The starting design was a 63-residue minibinder modelled against the urease accessory protein UreE from Aphanocapsa feldmannii. It laid two helices across a set of target strands and the loops around them.

Target sequence: MVDPPTEVPTLLTRRFAAADPCSPRAVVLELSLTAQERTRLRGHHRSRCGRDLILQLPRGGELRAGDWLADADGDCWVRVCAAAECLLQVTARDPLTLLQAAYHLGNRHVPLQISVDRLLLCEDSVLAAMLLARGLELTRVEGPFDPEAGAYGGKGHGRHP

Starting design: SGEEEEELREMERIQAWLKREFRELKARGGSARAVRRHRRVMRMPAEAVEEQRRRVARLRAQQ

At the acidic start of the binder's first helix, Glu4 formed a salt bridge with target Arg59, Glu6 with target Arg40, and Glu7 with target Arg42 and Arg59. Further along, binder Met11, Ile14, Trp17 and Leu18 made a nonpolar face. The second helix rested against target Val8, Pro9, Leu11 and Gln56.

All structures and effects here were computed, by comparing predicted interfaces, and none was measured. Each variant was made from the working design, the best so far, and compared with it.

## Variant 1: position 37

With p.Arg37His, the predicted affinity of the binder for the target stayed about where it was. Arg37, in the second helix, had leaned on target Val8. Histidine kept that contact and also reached target Pro5, but to no evident benefit, so the starting design was retained.

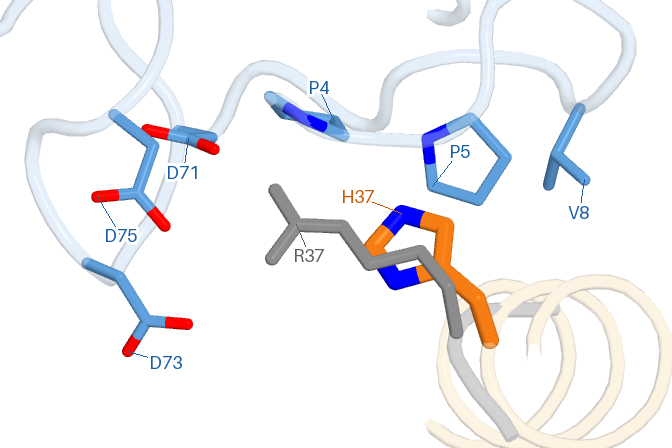
Close-up of p.Arg37His near target Pro5 and Val8, with the old side chain in gray, the new one in orange and target residues in blue. Dashes in these pictures mark polar contacts in a single prediction; only those that persist from model to model count as bonds in the text.

## Variant 2: positions 10 and 41

With p.Glu10Arg and p.Val41Leu in place, predicted binding was weaker than for the working design. Glu10, in the first helix, had grazed target Arg42 and Gly43, while Val41, in the second, lay just within reach of target Val8, Pro9 and Leu11. The variant could not be placed reliably. Charge repulsion from target Arg42 or crowding by the leucine might have been responsible, but the two could not be separated.

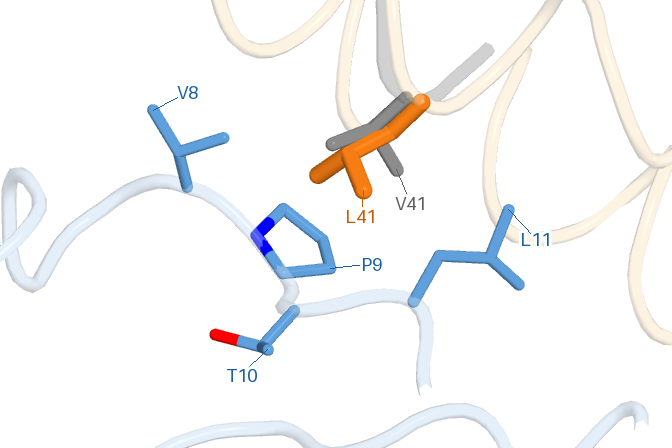
Close-up of p.Val41Leu by target Val8, Pro9 and Leu11, with the variant laid onto the earlier design's pose.

## Variant 3: position 10

On its own, p.Glu10Leu weakened predicted binding and left the binder's placement uncertain. Although Glu10 made only light contact, its negative charge may have suited the neighbourhood of target Arg42 in a way that leucine could not.

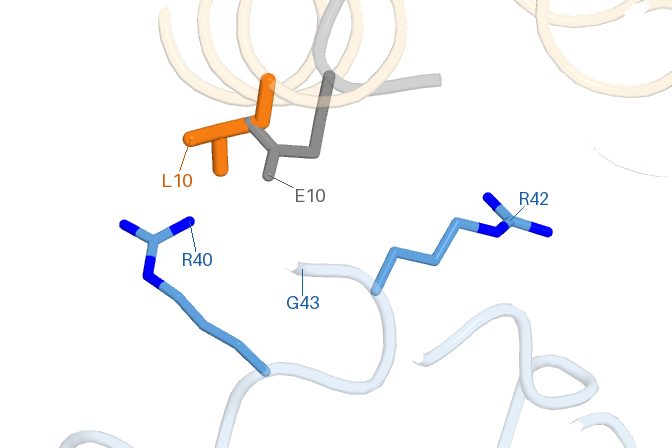
Close-up of p.Glu10Leu with target Arg40, Arg42 and Gly43.

## Variant 4: position 40

For the p.Arg40Asp variant, binding was expected to be on par with the working design's. Binder Arg40, in the second helix, had brushed target Asp73, whereas aspartate found no lasting partner. Binder Arg33 gained a hydrogen bond to the backbone of target Met1, while binder Met11 and Pro45 lost contact with target Arg42 and Gln56, respectively. These shifts may have offset one another, and the mutation was not kept.

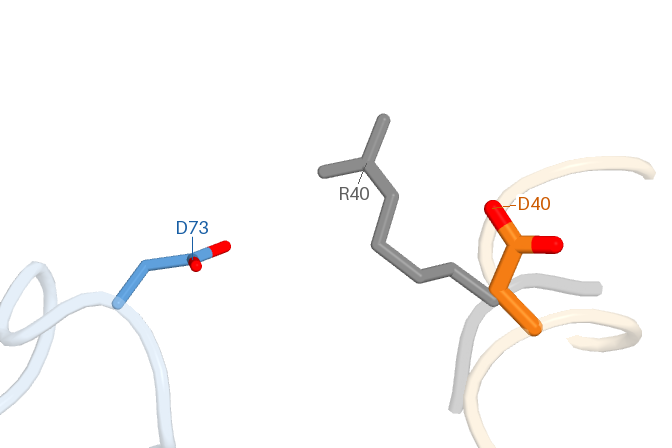
Close-up of p.Arg40Asp with target Asp73.

## Variant 5: position 11

Swapped into the working design, p.Met11Val did not appreciably alter predicted binding. Valine lay against target Arg42 as methionine had, and binder Glu7 picked up a salt bridge with target Arg40. A smaller nonpolar side chain seemed adequate on this part of the first helix, though it brought no advantage.

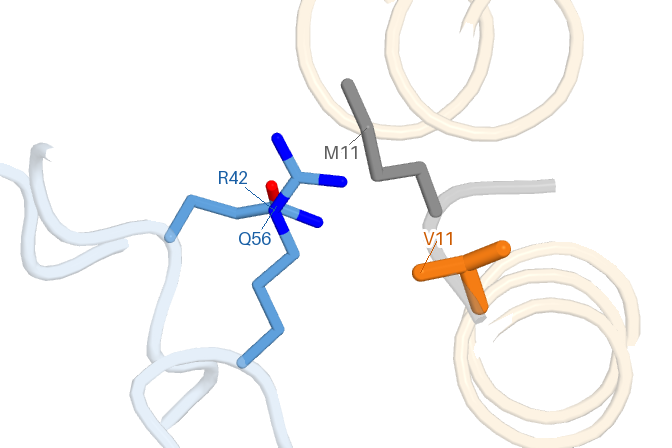
Close-up of p.Met11Val with target Arg42 and Gln56.

## Variant 6: position 37

With p.Arg37Gln, the predicted affinity rose, and this variant became the working design. Glutamine touched target Val8 just as arginine had, so the contacts did not explain the gain. Losing the positive charge was unlikely to be the whole reason, since the largely neutral histidine had not helped.

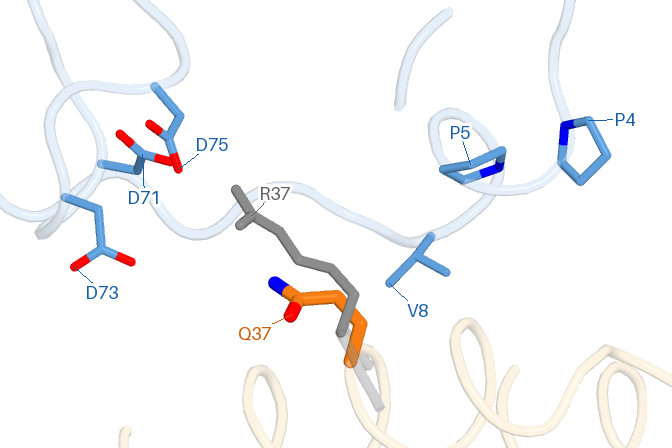
Close-up of p.Arg37Gln near target Pro4, Pro5 and Val8.

## Variant 7: position 28

With p.Arg28His in place, modelled binding was weaker than for the working design. In that design, binder Arg28 at the end of the first helix formed a salt bridge with target Glu7. No dependable pose emerged for the variant. Histidine, shorter and mostly uncharged, was probably a poor partner for that acidic loop residue.

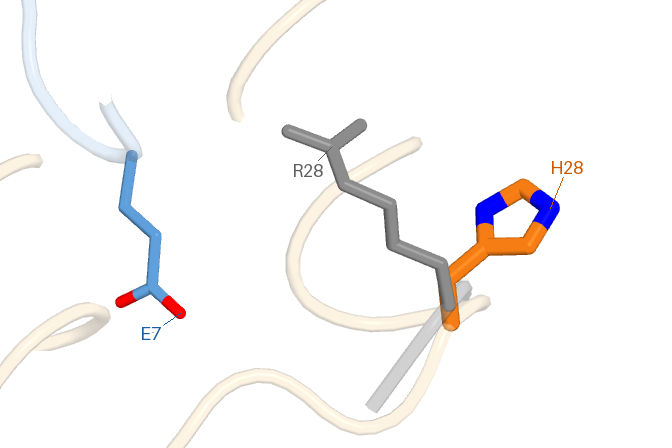
Close-up of p.Arg28His with target Glu7.

## Variant 8: position 7

The p.Glu7Trp mutation weakened predicted binding. Binder Glu7 had been paired with target Arg42, and with tryptophan there the complex could not be modelled with confidence. A bulky, neutral ring cannot form a salt bridge, which likely mattered in such an arginine-rich patch.

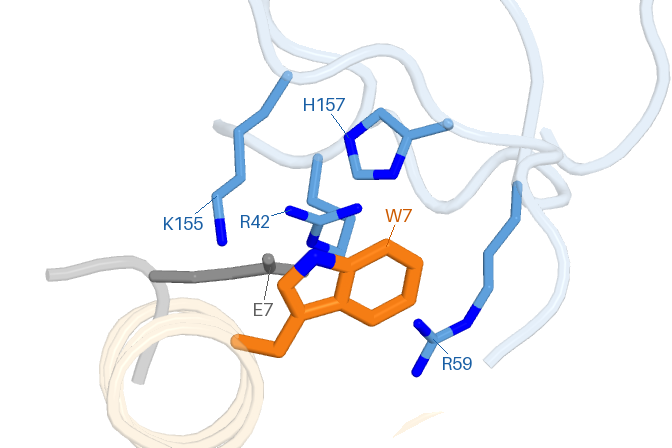
Close-up of p.Glu7Trp with target Arg42, Arg59, Lys155 and His157.

## Variant 9: position 3

For p.Glu3Asn, we expected binding on par with the working design's. Glu3, at the tip of the first helix, had hydrogen-bonded to target His157, but asparagine made no persistent contact. The salt bridge from binder Arg40 to target Asp73 also went, as did the contact of binder Val41 with target Pro9. None of these appeared essential, and the working design stayed as it was.

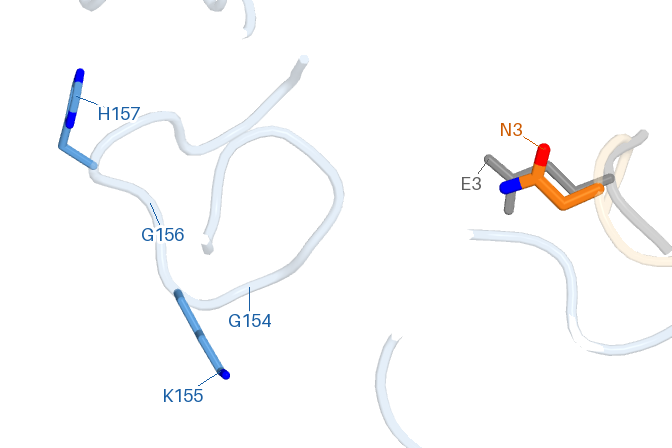
Close-up of p.Glu3Asn near target Lys155 and His157.

## Variant 10: position 4

Introduced into the working design, p.Glu4Tyr made no real difference to predicted binding. Glu4 no longer held its original salt bridge in this design, and tyrosine did not engage the target consistently either. There was apparently little to lose at this position and nothing for a ring to gain.

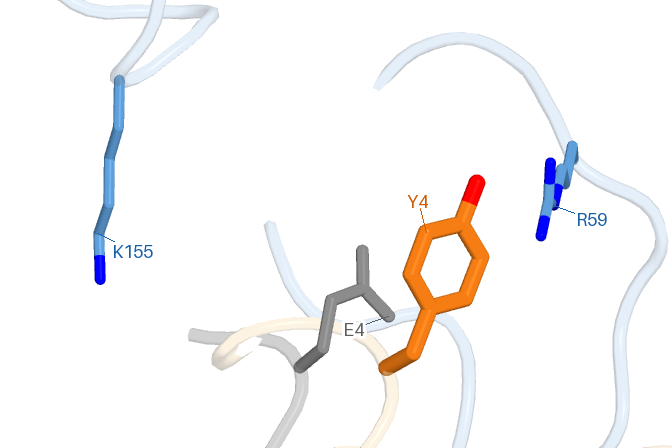
Close-up of p.Glu4Tyr with target Arg59 and Lys155.

## Variant 11: positions 17 and 33

With p.Trp17Ile and p.Arg33Lys, the predicted affinity fell sharply. Trp17, in the first helix, had nestled among target Pro9, His44, Asp52 and Ile54, and Arg33, in the second, had rested on target Pro5. The variant had no trustworthy pose. Losing the broad indole ring seemed the likelier cause, as lysine preserves arginine's charge, but this variant could not establish that.

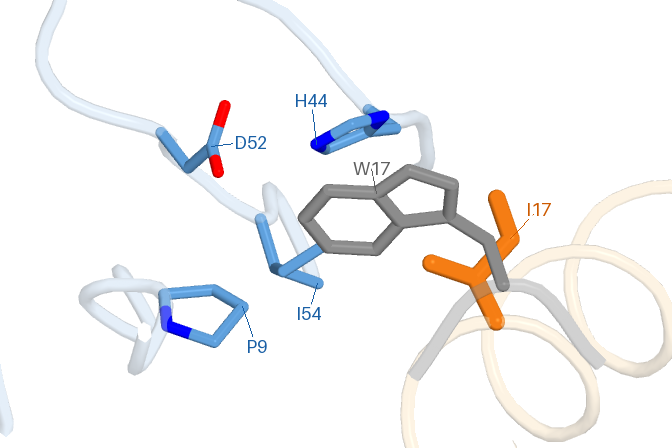
Close-up of p.Trp17Ile with target Pro9, His44, Asp52 and Ile54.

## Variant 12: position 7

With p.Glu7Leu in place, predicted binding was much weaker than for the working design. Leucine could not replace the salt bridge to target Arg42, and the binder's position became uncertain. Since both leucine and tryptophan had fared poorly, the missing charge was a better explanation than bulk alone.

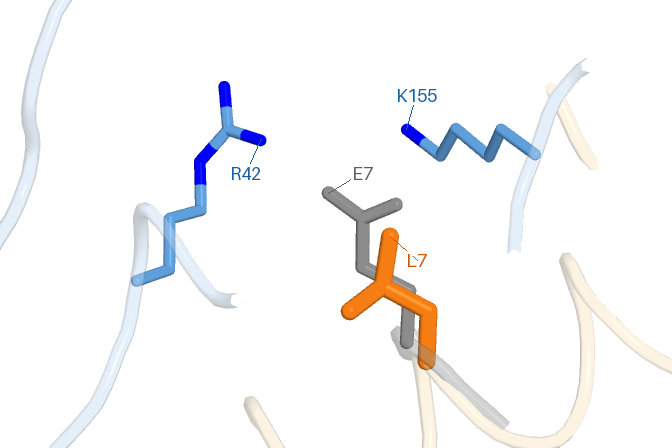
Close-up of p.Glu7Leu by target Arg42 and Lys155, with the variant laid onto the earlier design's pose.

## Variant 13: position 10

The p.Glu10Gln mutation weakened modelled binding and gave no reliable placement. In the working design, Glu10 only skimmed target Gly43 and His44. Glutamine has nearly the same shape without the charge, so this result, like those with leucine and arginine, suggested that the acid mattered, perhaps through attraction to nearby target arginines.

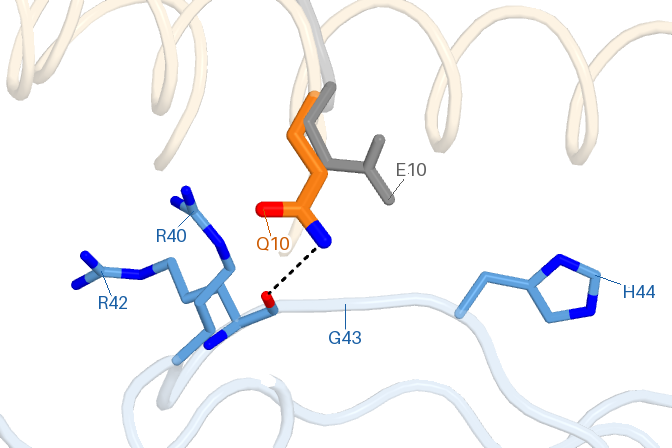
Close-up of p.Glu10Gln with target Arg40, Arg42, Gly43 and His44.

## Variant 14: positions 17 and 61

For the variant carrying p.Trp17Ile and p.Ala61Arg, binding was expected to be far weaker than the working design's. Ala61, near the end of the second helix, had made no regular contact with the target, whereas Trp17 spanned target Pro9, His44, Asp52 and Ile54. Again no convincing pose was found. Neither mutation was tested alone, but two large losses sharing p.Trp17Ile suggested that isoleucine could not cover the same surface.

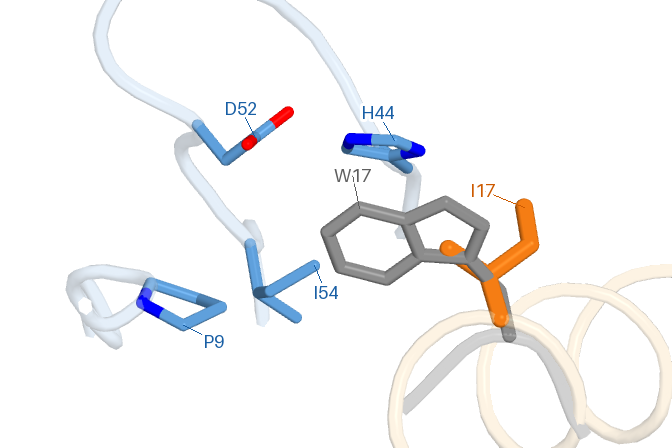
Close-up of p.Trp17Ile by target Pro9, His44, Asp52 and Ile54, with the variant laid onto the earlier design's pose.

## Variant 15: positions 4 and 7

Swapped in together, p.Glu4Asp and p.Glu7Asp boosted predicted binding, and both were carried forward. Asp4 formed a salt bridge with target Arg59 where Glu4 had been unengaged, and position 7 switched its salt bridge from target Arg42 to target Arg40. Binder Glu10 settled against target Gly43, while binder His38 and Val41 lost contact with target Val8 and Pro9, respectively. The shorter acids may have fitted the arginines better while preserving the charge, though neither could be credited alone.

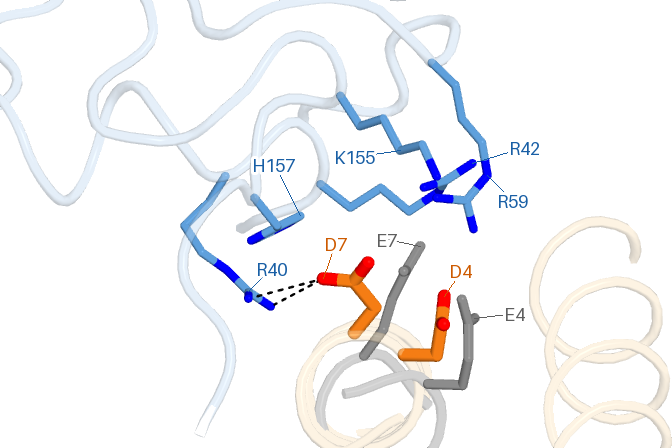
Close-up of p.Glu4Asp and p.Glu7Asp with target Arg40, Arg42 and Arg59.

## Variant 16: position 14

With p.Ile14Ser, the predicted affinity dropped steeply. Ile14, midway along the first helix, had covered target Gly43 and Ile54, and the variant could not be positioned with any certainty. Glycine leaves room for a large neighbour to approach the strand, and a small, polar serine probably left that space unfilled.

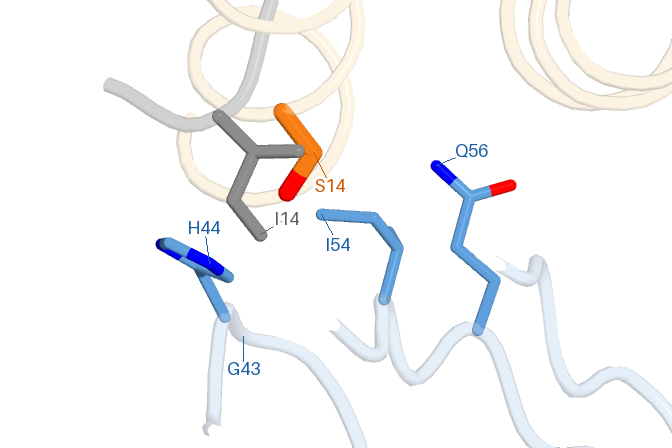
Close-up of p.Ile14Ser with target Gly43, His44 and Ile54.

## Variant 17: position 45

With p.Pro45Leu in place, predicted binding was much stronger than for the working design, which this variant replaced. Pro45, in the second helix, had sat against target Leu11, yet leucine only grazed target Leu11 and Gln56. The gains came on the first helix: binder Asp7 and Glu10 closed onto target Arg42, and binder Leu18 reached target Ile54. Proline disrupts backbone hydrogen bonding in a helix, so replacing it may have let the whole binder seat better.

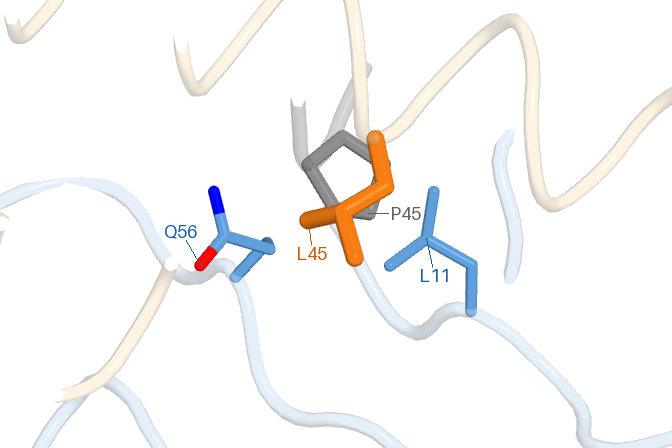
Close-up of p.Pro45Leu with target Leu11 and Gln56.

## Variant 18: position 17

The p.Trp17Asn mutation greatly weakened predicted binding, leaving no credible pose. Asparagine is too small and polar to reproduce the ring's fit against target Pro9, His44, Asp52 and Ile54. This single mutation isolated the importance of Trp17 and agreed with both isoleucine variants.

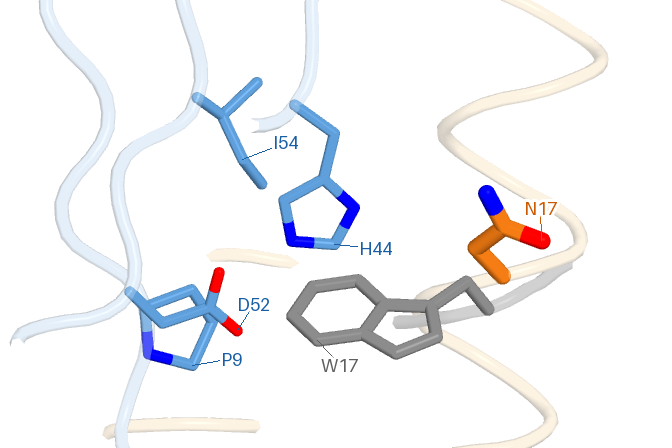
Close-up of p.Trp17Asn with target Pro9, His44, Asp52 and Ile54.

## Variant 19: positions 6 and 33

For the variant with p.Glu6Asp and p.Arg33Ala, we expected binding similar to the working design's. Glu6 had lain against target Arg40, while Arg33 had touched target Pro5 and hydrogen-bonded to the backbone of target Asp3. Neither replacement maintained contact, and binder Asp7 lost its salt bridge with target Arg40. These interactions seemed dispensable here, but the mutations offered no gain and were not kept.

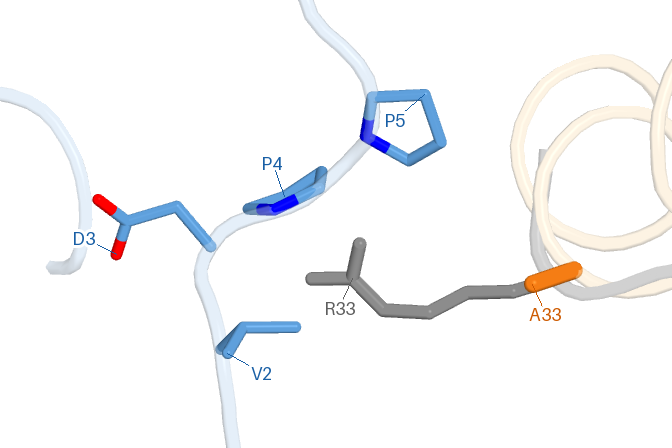
Close-up of p.Arg33Ala with target Val2, Asp3, Pro4 and Pro5.

## The final design and what the target wants

The best design overall was variant 17, carrying p.Glu4Asp, p.Glu7Asp, p.Arg37Gln and p.Pro45Leu. Its interface was modelled with confidence, and it was predicted to bind far more strongly than the starting design.

Final design: SGEDEEDLREMERIQAWLKREFRELKARGGSARAVRQHRRVMRMLAEAVEEQRRRVARLRAQQ

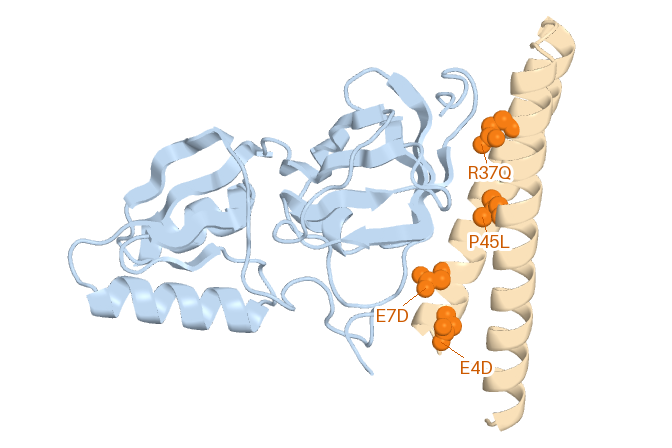
The whole final complex, with the target in pale blue, the binder in pale orange and side chains that differ from the start as orange spheres.

The predictions favored a nonpolar core on the binder's first helix: a large aromatic at position 17 against target Pro9, His44, Asp52 and Ile54, and a bulky aliphatic residue at 14 over target Gly43 and Ile54. Binder position 11 accepted either methionine or valine.

Beside that core, they favored acids facing target Arg40, Arg42 and Arg59, best supplied by Glu10 with the Asp4 and Asp7 pair. Elsewhere on the binder, they preferred arginine to histidine at 28, glutamine at 37 and leucine over proline at 45. Binder positions 3, 6, 33 and 40 tolerated the loss of their contacts. The changes to avoid, according to the models, were shrinking binder Trp17, making position 14 small and polar, and removing the negative charge at binder position 7 or 10.